Nanobody design against an anti-sigma factor antagonist from Spirochaetales

Target sequence: MELKIRKQGEIYIIDVSGDMDLYNTNQLKELFMKMLAKNIERFIINLENVSYIDSSGVGTLINIFSTVKQKNLKFYLANVHGTTKKVLELTKLMGFFPIAPSVEEALGAMQ

Starting nanobody, numbered sequentially along the chain: QVQLVESVGGLVQPGDSLRLSCAASGPTFRVIAEAWFRQVPGKEREFVSHIDAFGITKYADSVEGRFTISRDSAKRTVYLQMNTLAPEDTAAYYCAASTWWIVNRVPESDFQSWGQGTLVTVSS

The predicted pose of the binder on its target:
């Protein structure tokens, strides 16, 4: 798993590349917790380059979004496609997450 | 595009301190990390220090404990405090900024904006 961070104003974008599994998903959780500690309130997780996701990866996304909801913060998944989309469909989570087709559309929705 | 201007460096004696500043202008809202690099003429440019979007700092081994990077976001300025300067610290110092950052990496290639450099000379 590789994590790349960008921002547009106060909106932070996390580009996730590679696999999201038991062995690496804590990296994403740790990054998110650091961002919360810095009072970051608007997040986009870009899944464009995620090649594989298992139950641990899905659980991390649920944990992150549940935390965002509890704190009344703003969040989008962007570019849910391929294997990631199939996993979310099979687990009936496509309607659980706020999802945008692209990072650009997620940015627009957070205005 | 983000523009970076370093403060004037200087000529100092061994053991002295010097503080460099780097003022940013333009579309700084996309800047997520800042760094200092240095170059001795005839050598490759080398990493000195980095401050990420979260205020976490990293230093080259040769300067750790002597140099401190800091950020004043209100002034759009990054500082390098250089203490206990030695002749081997003589170099052109460059500030750099990036609009994206790969976690746990600080390669020179990740920085899109660069200052023109400022010369620091520590007399022998």
């Amino acid at each position: 798993m590789e994590l790349k961070i960008r921002k547009q104003g106060e909106i932070y974008i996390i580009d996730v590349s590679g696999d999201m599994d038991l062995y690496n998903t804590n990296q994403l959780k740790e990054l998110f917790m650091k961002m919360l500690a810095k009072n970051i309130e608007r997040f986009i997780i870009n899944l464009e380059n995620v090649s594989y996701i298992d139950s641990s990866g899905v659980g991390t996304l649920i944990n992150i979004f549940s935390t965002v909801k509890q704190k009344n913060l703003k969040f989008y998944l962007a570019n849910v496609h391929g294997t990631t989309k199939k996993v979310l469909e099979l687990t009936k989570l496509m309607g659980f997450f706020p999802i945008a087709p692209s990072v650009e559309e997620a940015l627009g929705a957070m205005q | 595009q983000v523009q970076l201007v370093e403060s004037v460096g200087g000529l100092v004696q061994p053991g002295d301190s010097l503080r460099l500043s780097c003022a940013a202008s333009g579309p700084t809202f996309r800047v997520i990390a800042e760094a200092w690099f240095r170059q001795v003429p005839g050598k490759e440019r080398e990493f000195v220090s980095h401050i990420d979007a979260f205020g976490i700092t990293k230093y080259a081994d040769s300067v750790e404990g002597r140099f401190t990077i800091s950020r004043d976001s209100a002034k759009r300025t990054v500082y390098l405090q250089m203490n206990t300067l030695a002749p081997e610290d003589t170099a052109a110092y460059y500030c750099a900024a990036s609009t994206w950052w790969i976690v746990n990496r600080v390669p020179e290639s990740d920085f899109q904006s660069w200052g023109q450099g400022t010369l620091v000379t520590v007399s022998s």

All structures and outcomes here are computed predictions, untested by experiment.

1. Carrying tyrosine in place of Val31, methionine in place of Ile32 and isoleucine in place of Trp100, the binder is predicted to attach far less firmly. Originally, Ile32 in CDR1 rests against target Ile5, Arg6 and Tyr12, and Trp100 in CDR3 against target Lys4. The candidate has no reliable pose to explain the loss, so the starting sequence remains the working design.

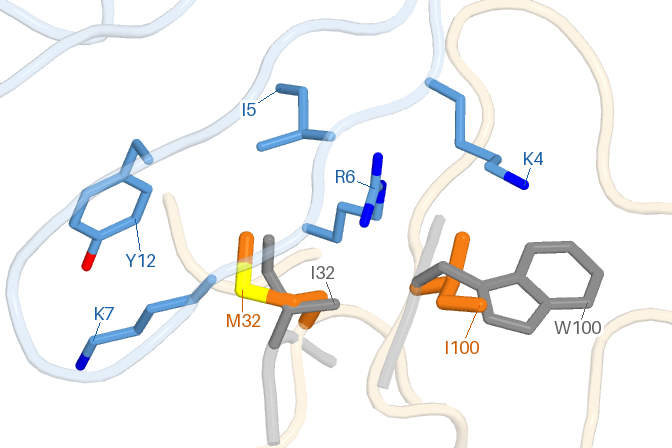
Binder edits Ile32 to methionine and Trp100 to isoleucine, with old side chains gray, new ones orange, and target Lys4, Ile5, Arg6 and Tyr12 blue. Each close-up shows one of several predicted models, with close polar atoms joined by dashes; the description keeps to bonds found in a majority of the models.

2. With phenylalanine in place of Trp101 and valine in place of Ile102, the predicted complex is tighter. Both smaller CDR3 residues keep their contacts along a target strand: 101 packs and pairs backbones with Ile5, and 102 lies against Glu2 and Lys4. Binder Ile56 also reaches target Lys34, perhaps through better seating. This becomes the working design.

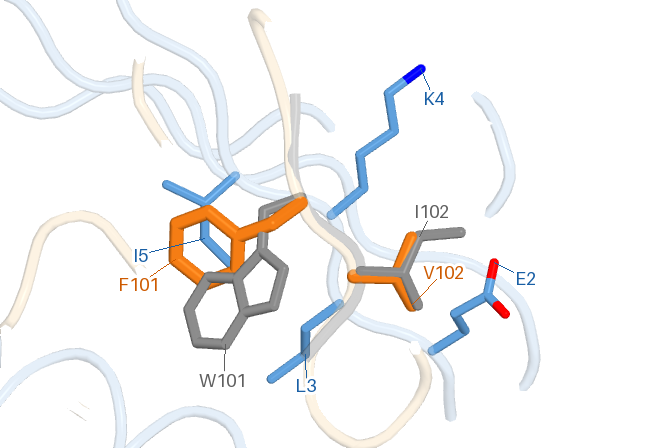
Binder edits Trp101 to phenylalanine and Ile102 to valine, beside target Glu2 through Ile5.

3. With valine in place of Phe29 and serine in place of Trp100, binding would probably be compromised. Position 29 only grazes target Lys7 either way. Tryptophan spans target Lys4 and Arg6, whereas serine reaches only Lys4, and binder Ile56 leaves target Lys34. Both edits are dropped.

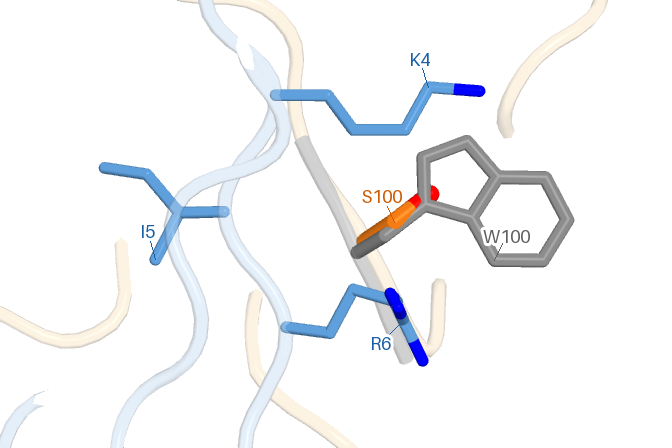
Binder edit Trp100 to serine, beside target Lys4, Ile5 and Arg6.

4. Alanine in place of both Val102 and Asn104 gives a large predicted regression, and is discarded. Valine covers target Glu2 and Lys4, while asparagine merely brushes target Gln27. Losing valine's strand-favoring branched side chain may matter, but no dependable pose emerges to show it.

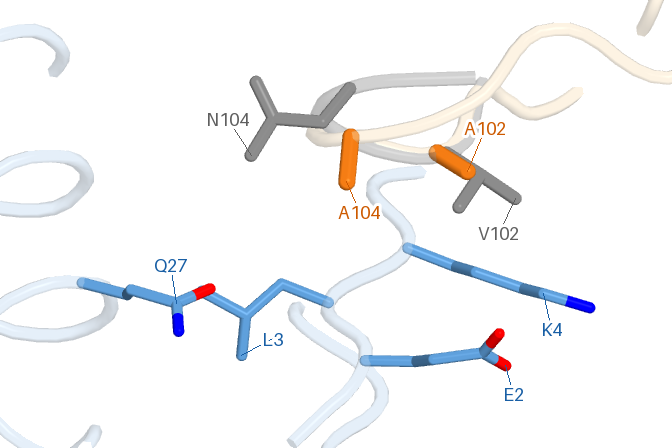
Binder edits Val102 and Asn104 to alanine, with target Glu2, Leu3, Lys4 and Gln27.

5. Compared with the working design, the binder with valine in place of Ile32 and isoleucine in place of Val102 shows a predicted gain in affinity. Restored Ile102 makes the same contacts as valine. Val32 gives up target Ile5 and Tyr12 but keeps Arg6 and Lys7. Binder Phe29 now packs against target Gln8 and pairs backbones with Gly9, suggesting that CDR1 settles closer, and binder Val103 gains target Ile5. Both edits carry forward.

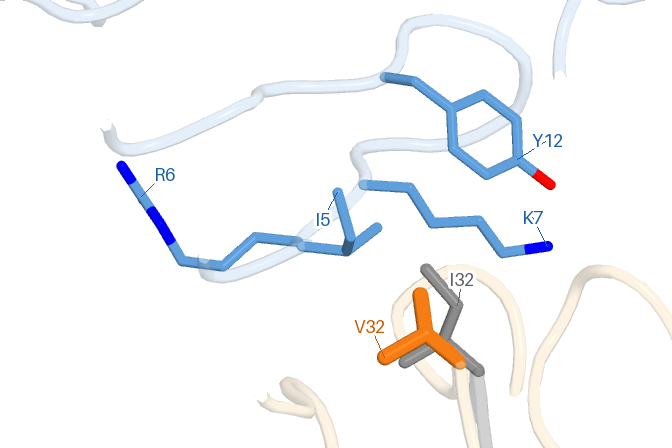
Binder edit Ile32 to valine, beside target Ile5, Arg6, Lys7 and Tyr12.

6. The model estimates that serine in place of Phe29, tryptophan in place of Phe101 and lysine in place of Arg105 greatly diminish binding. Trp101 still holds target Ile5, and Lys105 keeps the salt bridge to target Glu2. However, Ser29 loses target Gln8 and Gly9, and binder Phe54 loses its packing with target Leu31 and its hydrogen bond to Lys38. The working design stands.

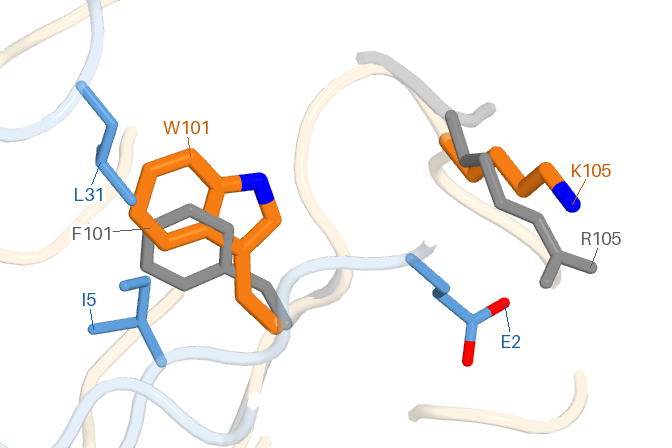
Binder edits Phe101 to tryptophan and Arg105 to lysine, with target Glu2, Ile5 and Leu31.

7. Carrying methionine in place of Phe54 and isoleucine in place of Thr99, the binder is expected to attach far less firmly. Phe54, in CDR2, fills a largely hydrophobic patch between the target's strands and helix. Methionine keeps the helix contacts but loses target Ile5, Tyr12 and Ile40. Position 99 stays peripheral, and binder Arg105 loses its salt bridge. Neither edit is kept.

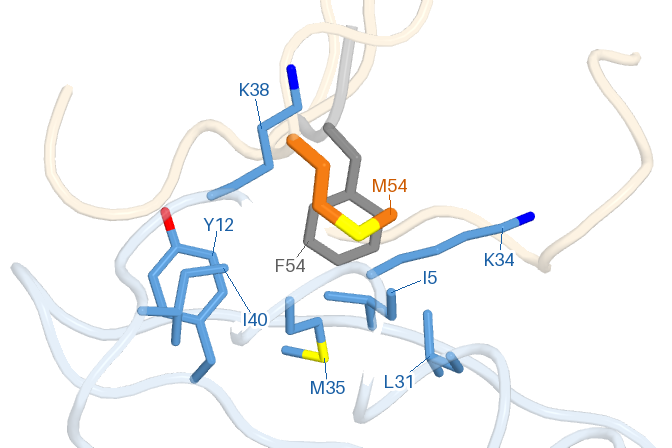
Binder edit Phe54 to methionine, among target Ile5, Tyr12, Leu31, Met35, Lys38 and Ile40.

8. With asparagine in place of Arg30, valine in place of Ala53 and isoleucine in place of Pro107, the complex is likely tighter. Position 30 trades a hydrogen bond with target Gln8 for one with the Gly9 backbone, while binder Phe29 leaves both to bond through its backbone to target Lys7. Val53 packs against target Tyr12, which alanine hardly reaches, plausibly filling a gap. Position 107 makes no lasting contact either way. All three edits enter the working design.

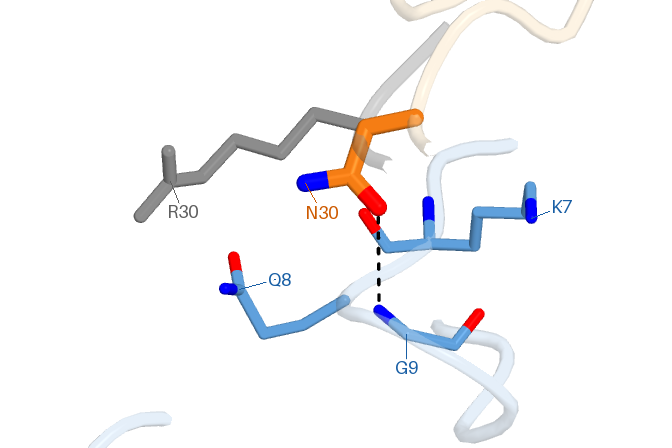
Binder edit Arg30 to asparagine, beside target Lys7, Gln8 and Gly9.

9. With alanine in place of Asp52, lysine in place of Thr99 and glutamate in place of Trp100, binding would probably suffer. Glu100 adds a salt bridge to target Lys4, while 52 and 99 make little or no contact. Binder Phe54 loses its hydrogen bond to target Lys38, and binder Val103 leaves target Leu31. The candidate is set aside.

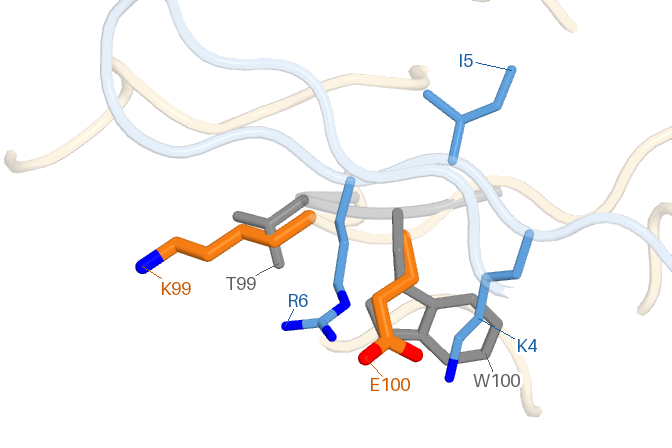
Binder edits Trp100 to glutamate and Thr99 to lysine, beside target Lys4, Ile5 and Arg6.

10. Aspartate in place of Gly55 with glutamate in place of Trp100 is a predicted regression, and is not retained. The acids form new salt bridges to target Lys38 and Lys4, respectively, while binder Val103 loses target Ile5. Exposed charge pairs often barely repay the cost of shedding water, which may apply here.

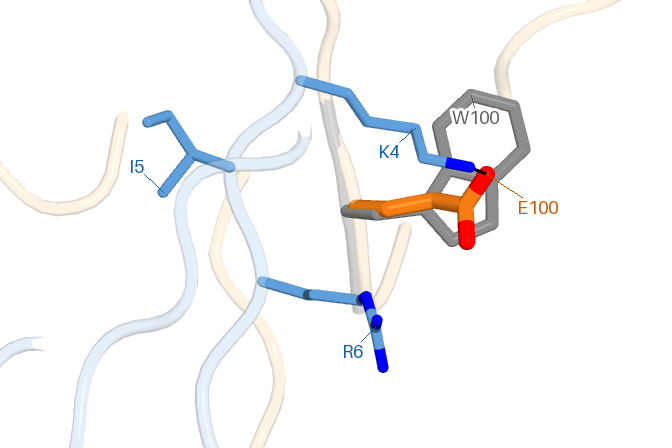
Binder edit Trp100 to glutamate, beside target Lys4, Ile5 and Arg6.

11. Against the working design, the binder with glutamine in place of Trp100 and glutamate in place of Phe101 shows a predicted loss of affinity. Gln100 adds a hydrogen bond to target Lys4. Glu101 keeps the backbone pairing with target Ile5 but no longer packs against it, as might be expected of a charge beside a hydrocarbon. Binder Val32 and Phe54 also shed contacts. Both edits are dropped.

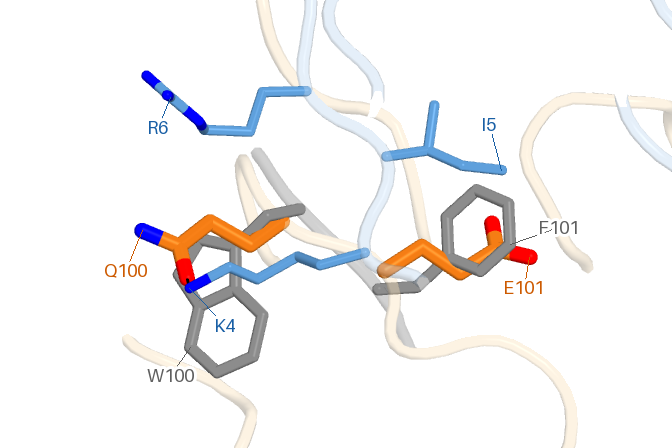
Binder edits Trp100 to glutamine and Phe101 to glutamate, beside target Lys4, Ile5 and Arg6.

12. The model estimates that lysine in place of Thr99 and glutamate in place of Trp100 diminish binding. This is candidate 9 with Asp52 intact, so that loss does not depend on the alanine. The salt bridge to target Lys4 forms again, but may be a poor substitute for tryptophan's broad ring. The working design stays.

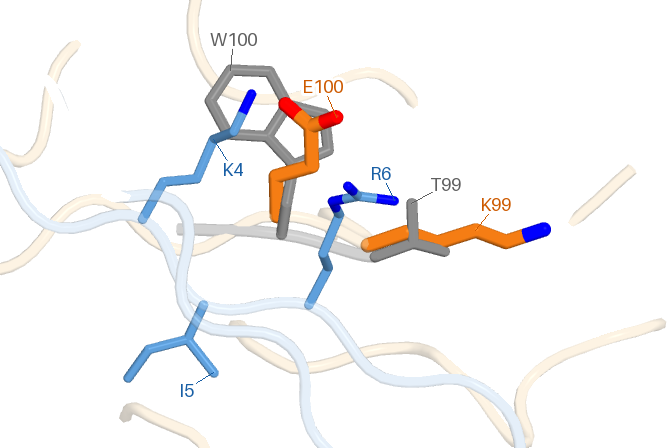
Binder edits Thr99 to lysine and Trp100 to glutamate, with target Lys4, Ile5 and Arg6.

13. Carrying tryptophan in place of Phe54 and isoleucine in place of Val103, the binder should attach about as firmly as before, in the prediction. Trp54 keeps phenylalanine's contacts and adds target Ile5. Ile103, like valine, pairs backbones with target Leu3 and packs against Leu3, Ile5 and Leu31. Binder Val32 loses target Arg6. The extra bulk seems tolerated, but is not adopted.

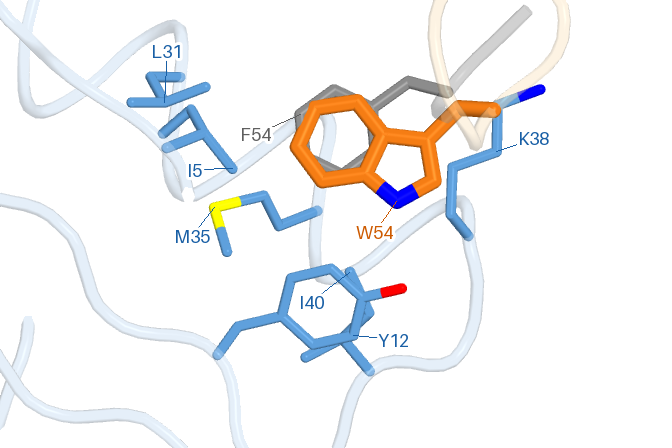
Binder edit Phe54 to tryptophan, among target Ile5, Tyr12, Leu31, Met35, Lys38 and Ile40.

14. With threonine in place of Asn30 and tyrosine in place of Phe54, the complex is likely much looser. Thr30 loses the hydrogen bond to target Gly9, and Tyr54 loses target Tyr12. A hydroxyl may suit this hydrophobic patch poorly, though either edit could be responsible. Neither is kept.

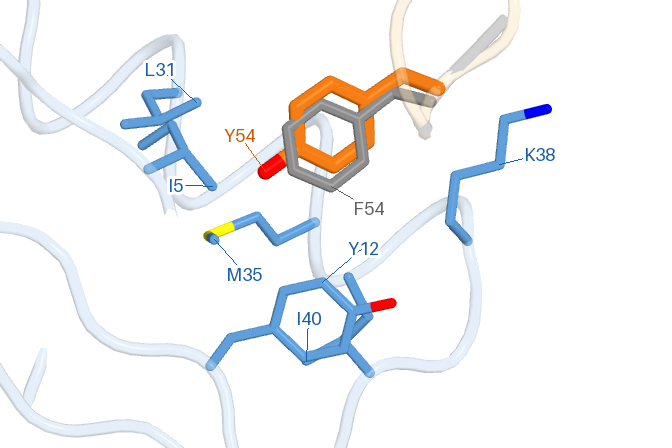
Binder edit Phe54 to tyrosine, among target Tyr12, Leu31, Met35, Lys38 and Ile40.

15. With isoleucine in place of Phe54 and valine in place of Ile102, binding would probably be about unchanged. Val102 keeps target Glu2 and Lys4, but Ile54 touches only target Lys34 and Met35, abandoning most of the patch. The contacts do not explain why this costs so little. The working design is retained.

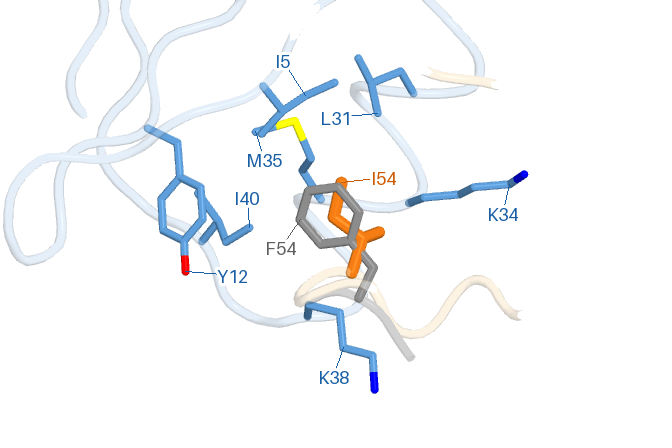
Binder edit Phe54 to isoleucine, among target Tyr12, Leu31, Lys34, Met35 and Lys38.

16. Serine in place of Phe29, glutamate in place of Trp100 and alanine in place of Asp110 give a large predicted regression. Ser29 keeps the backbone bond to target Lys7, Glu100 forms its salt bridge to target Lys4, and 110 remains without steady contact. These contacts leave the drop unexplained; Phe29 or Asp110 might support the binder's own loops. The edits are discarded.

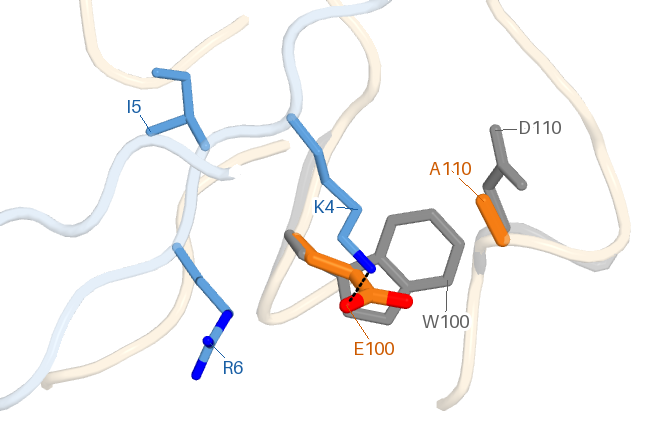
Binder edits Trp100 to glutamate and Asp110 to alanine, with target Lys4, Ile5 and Arg6.

17. Relative to the working design, the binder with leucine in place of Phe29, glutamine in place of Phe101 and tyrosine in place of Arg105 shows a large predicted loss of affinity. Positions 29 and 101 keep their contacts, but uncharged Tyr105 forfeits the salt bridge to target Glu2. Binder Phe54 also leaves target Ile40, and binder Ile102 leaves target Lys4. Nothing carries forward.

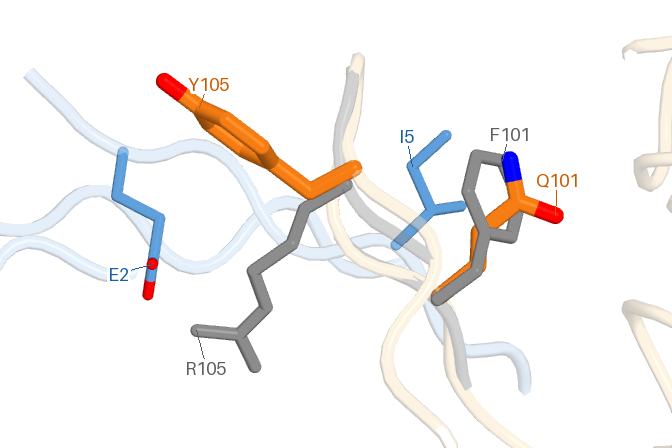
Binder edits Phe101 to glutamine and Arg105 to tyrosine, with target Glu2 and Ile5.

18. The model estimates that methionine in place of Val53, glutamate in place of Phe54 and valine in place of Phe101 sharply diminish binding. Met53 gains target Ile5, but Glu54 holds only target Lys38, Val101 stops packing against Ile5, and the pose shifts. Removing both rings plausibly strips away much of the hydrophobic contact. The candidate is dropped.

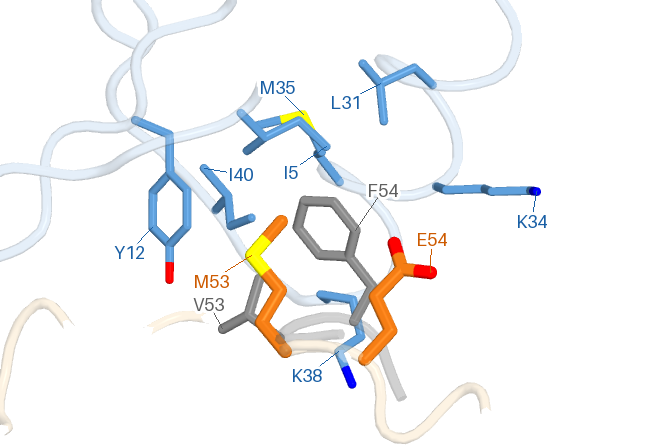
Binder edits Phe54 to glutamate and Val53 to methionine, among target Ile5, Tyr12, Met35 and Lys38.

19. Carrying leucine in place of Phe54, threonine in place of Trp100 and methionine in place of Phe101, the binder is predicted to attach less firmly. Thr100 touches target Lys4 and Arg6, and Met101 keeps target Ile5. Leu54 reaches only target Met35 and Lys38, but given candidate 15, that alone may not explain the loss. The working design is unchanged.

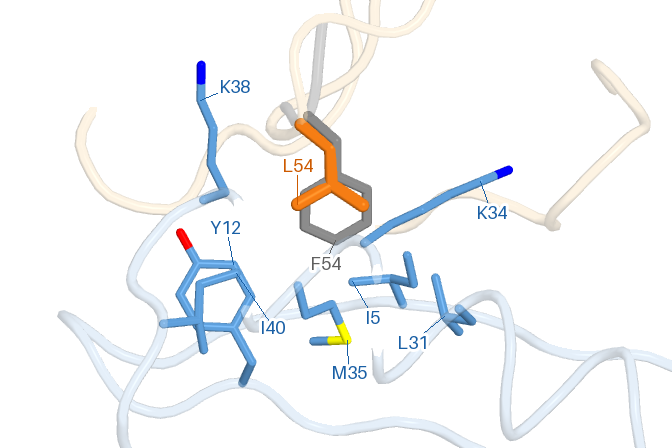
Binder edit Phe54 to leucine, among target Tyr12, Leu31, Met35, Lys38 and Ile40.

The best design is candidate 8, with a confidently modelled interface and far better predicted binding than the start: QVQLVESVGGLVQPGDSLRLSCAASGPTFNVVAEAWFRQVPGKEREFVSHIDVFGITKYADSVEGRFTISRDSAKRTVYLQMNTLAPEDTAAYYCAASTWFIVNRVIESDFQSWGQGTLVTVSS

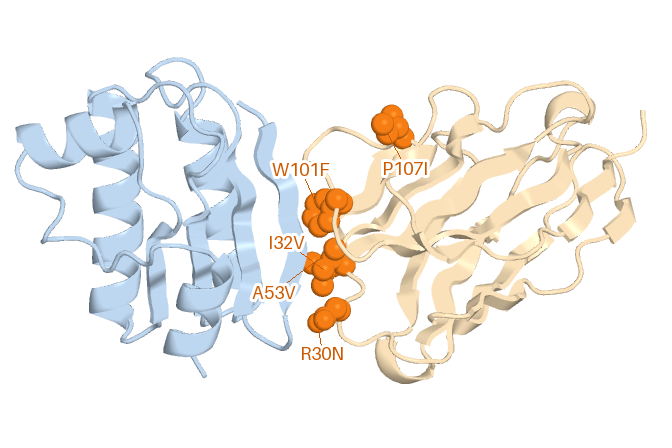
The final complex, with the target pale blue, the binder pale orange and side chains differing from the start as orange spheres.

The predictions favor a CDR3 that pairs backbones with target Leu3 and Ile5 through binder positions 103 and 101. They favor tryptophan at 100, phenylalanine at 101, valine or isoleucine at 102 and 103, and a positive charge at 105 facing target Glu2. In CDR2, Val53 meets target Tyr12 and Phe54 fills the patch around target Leu31, Met35 and Ile40; tryptophan or isoleucine at 54 appears tolerable. In CDR1, the favored set is Phe29, Asn30 bonding to target Gly9, and compact Val32.

Because edits always come in groups, individual preferences are inferences. Still, the predictions argue against replacing binder Phe29 or Trp100, putting polar groups at 54 or 101, and trading hydrophobic surface for salt bridges to the target's lysines.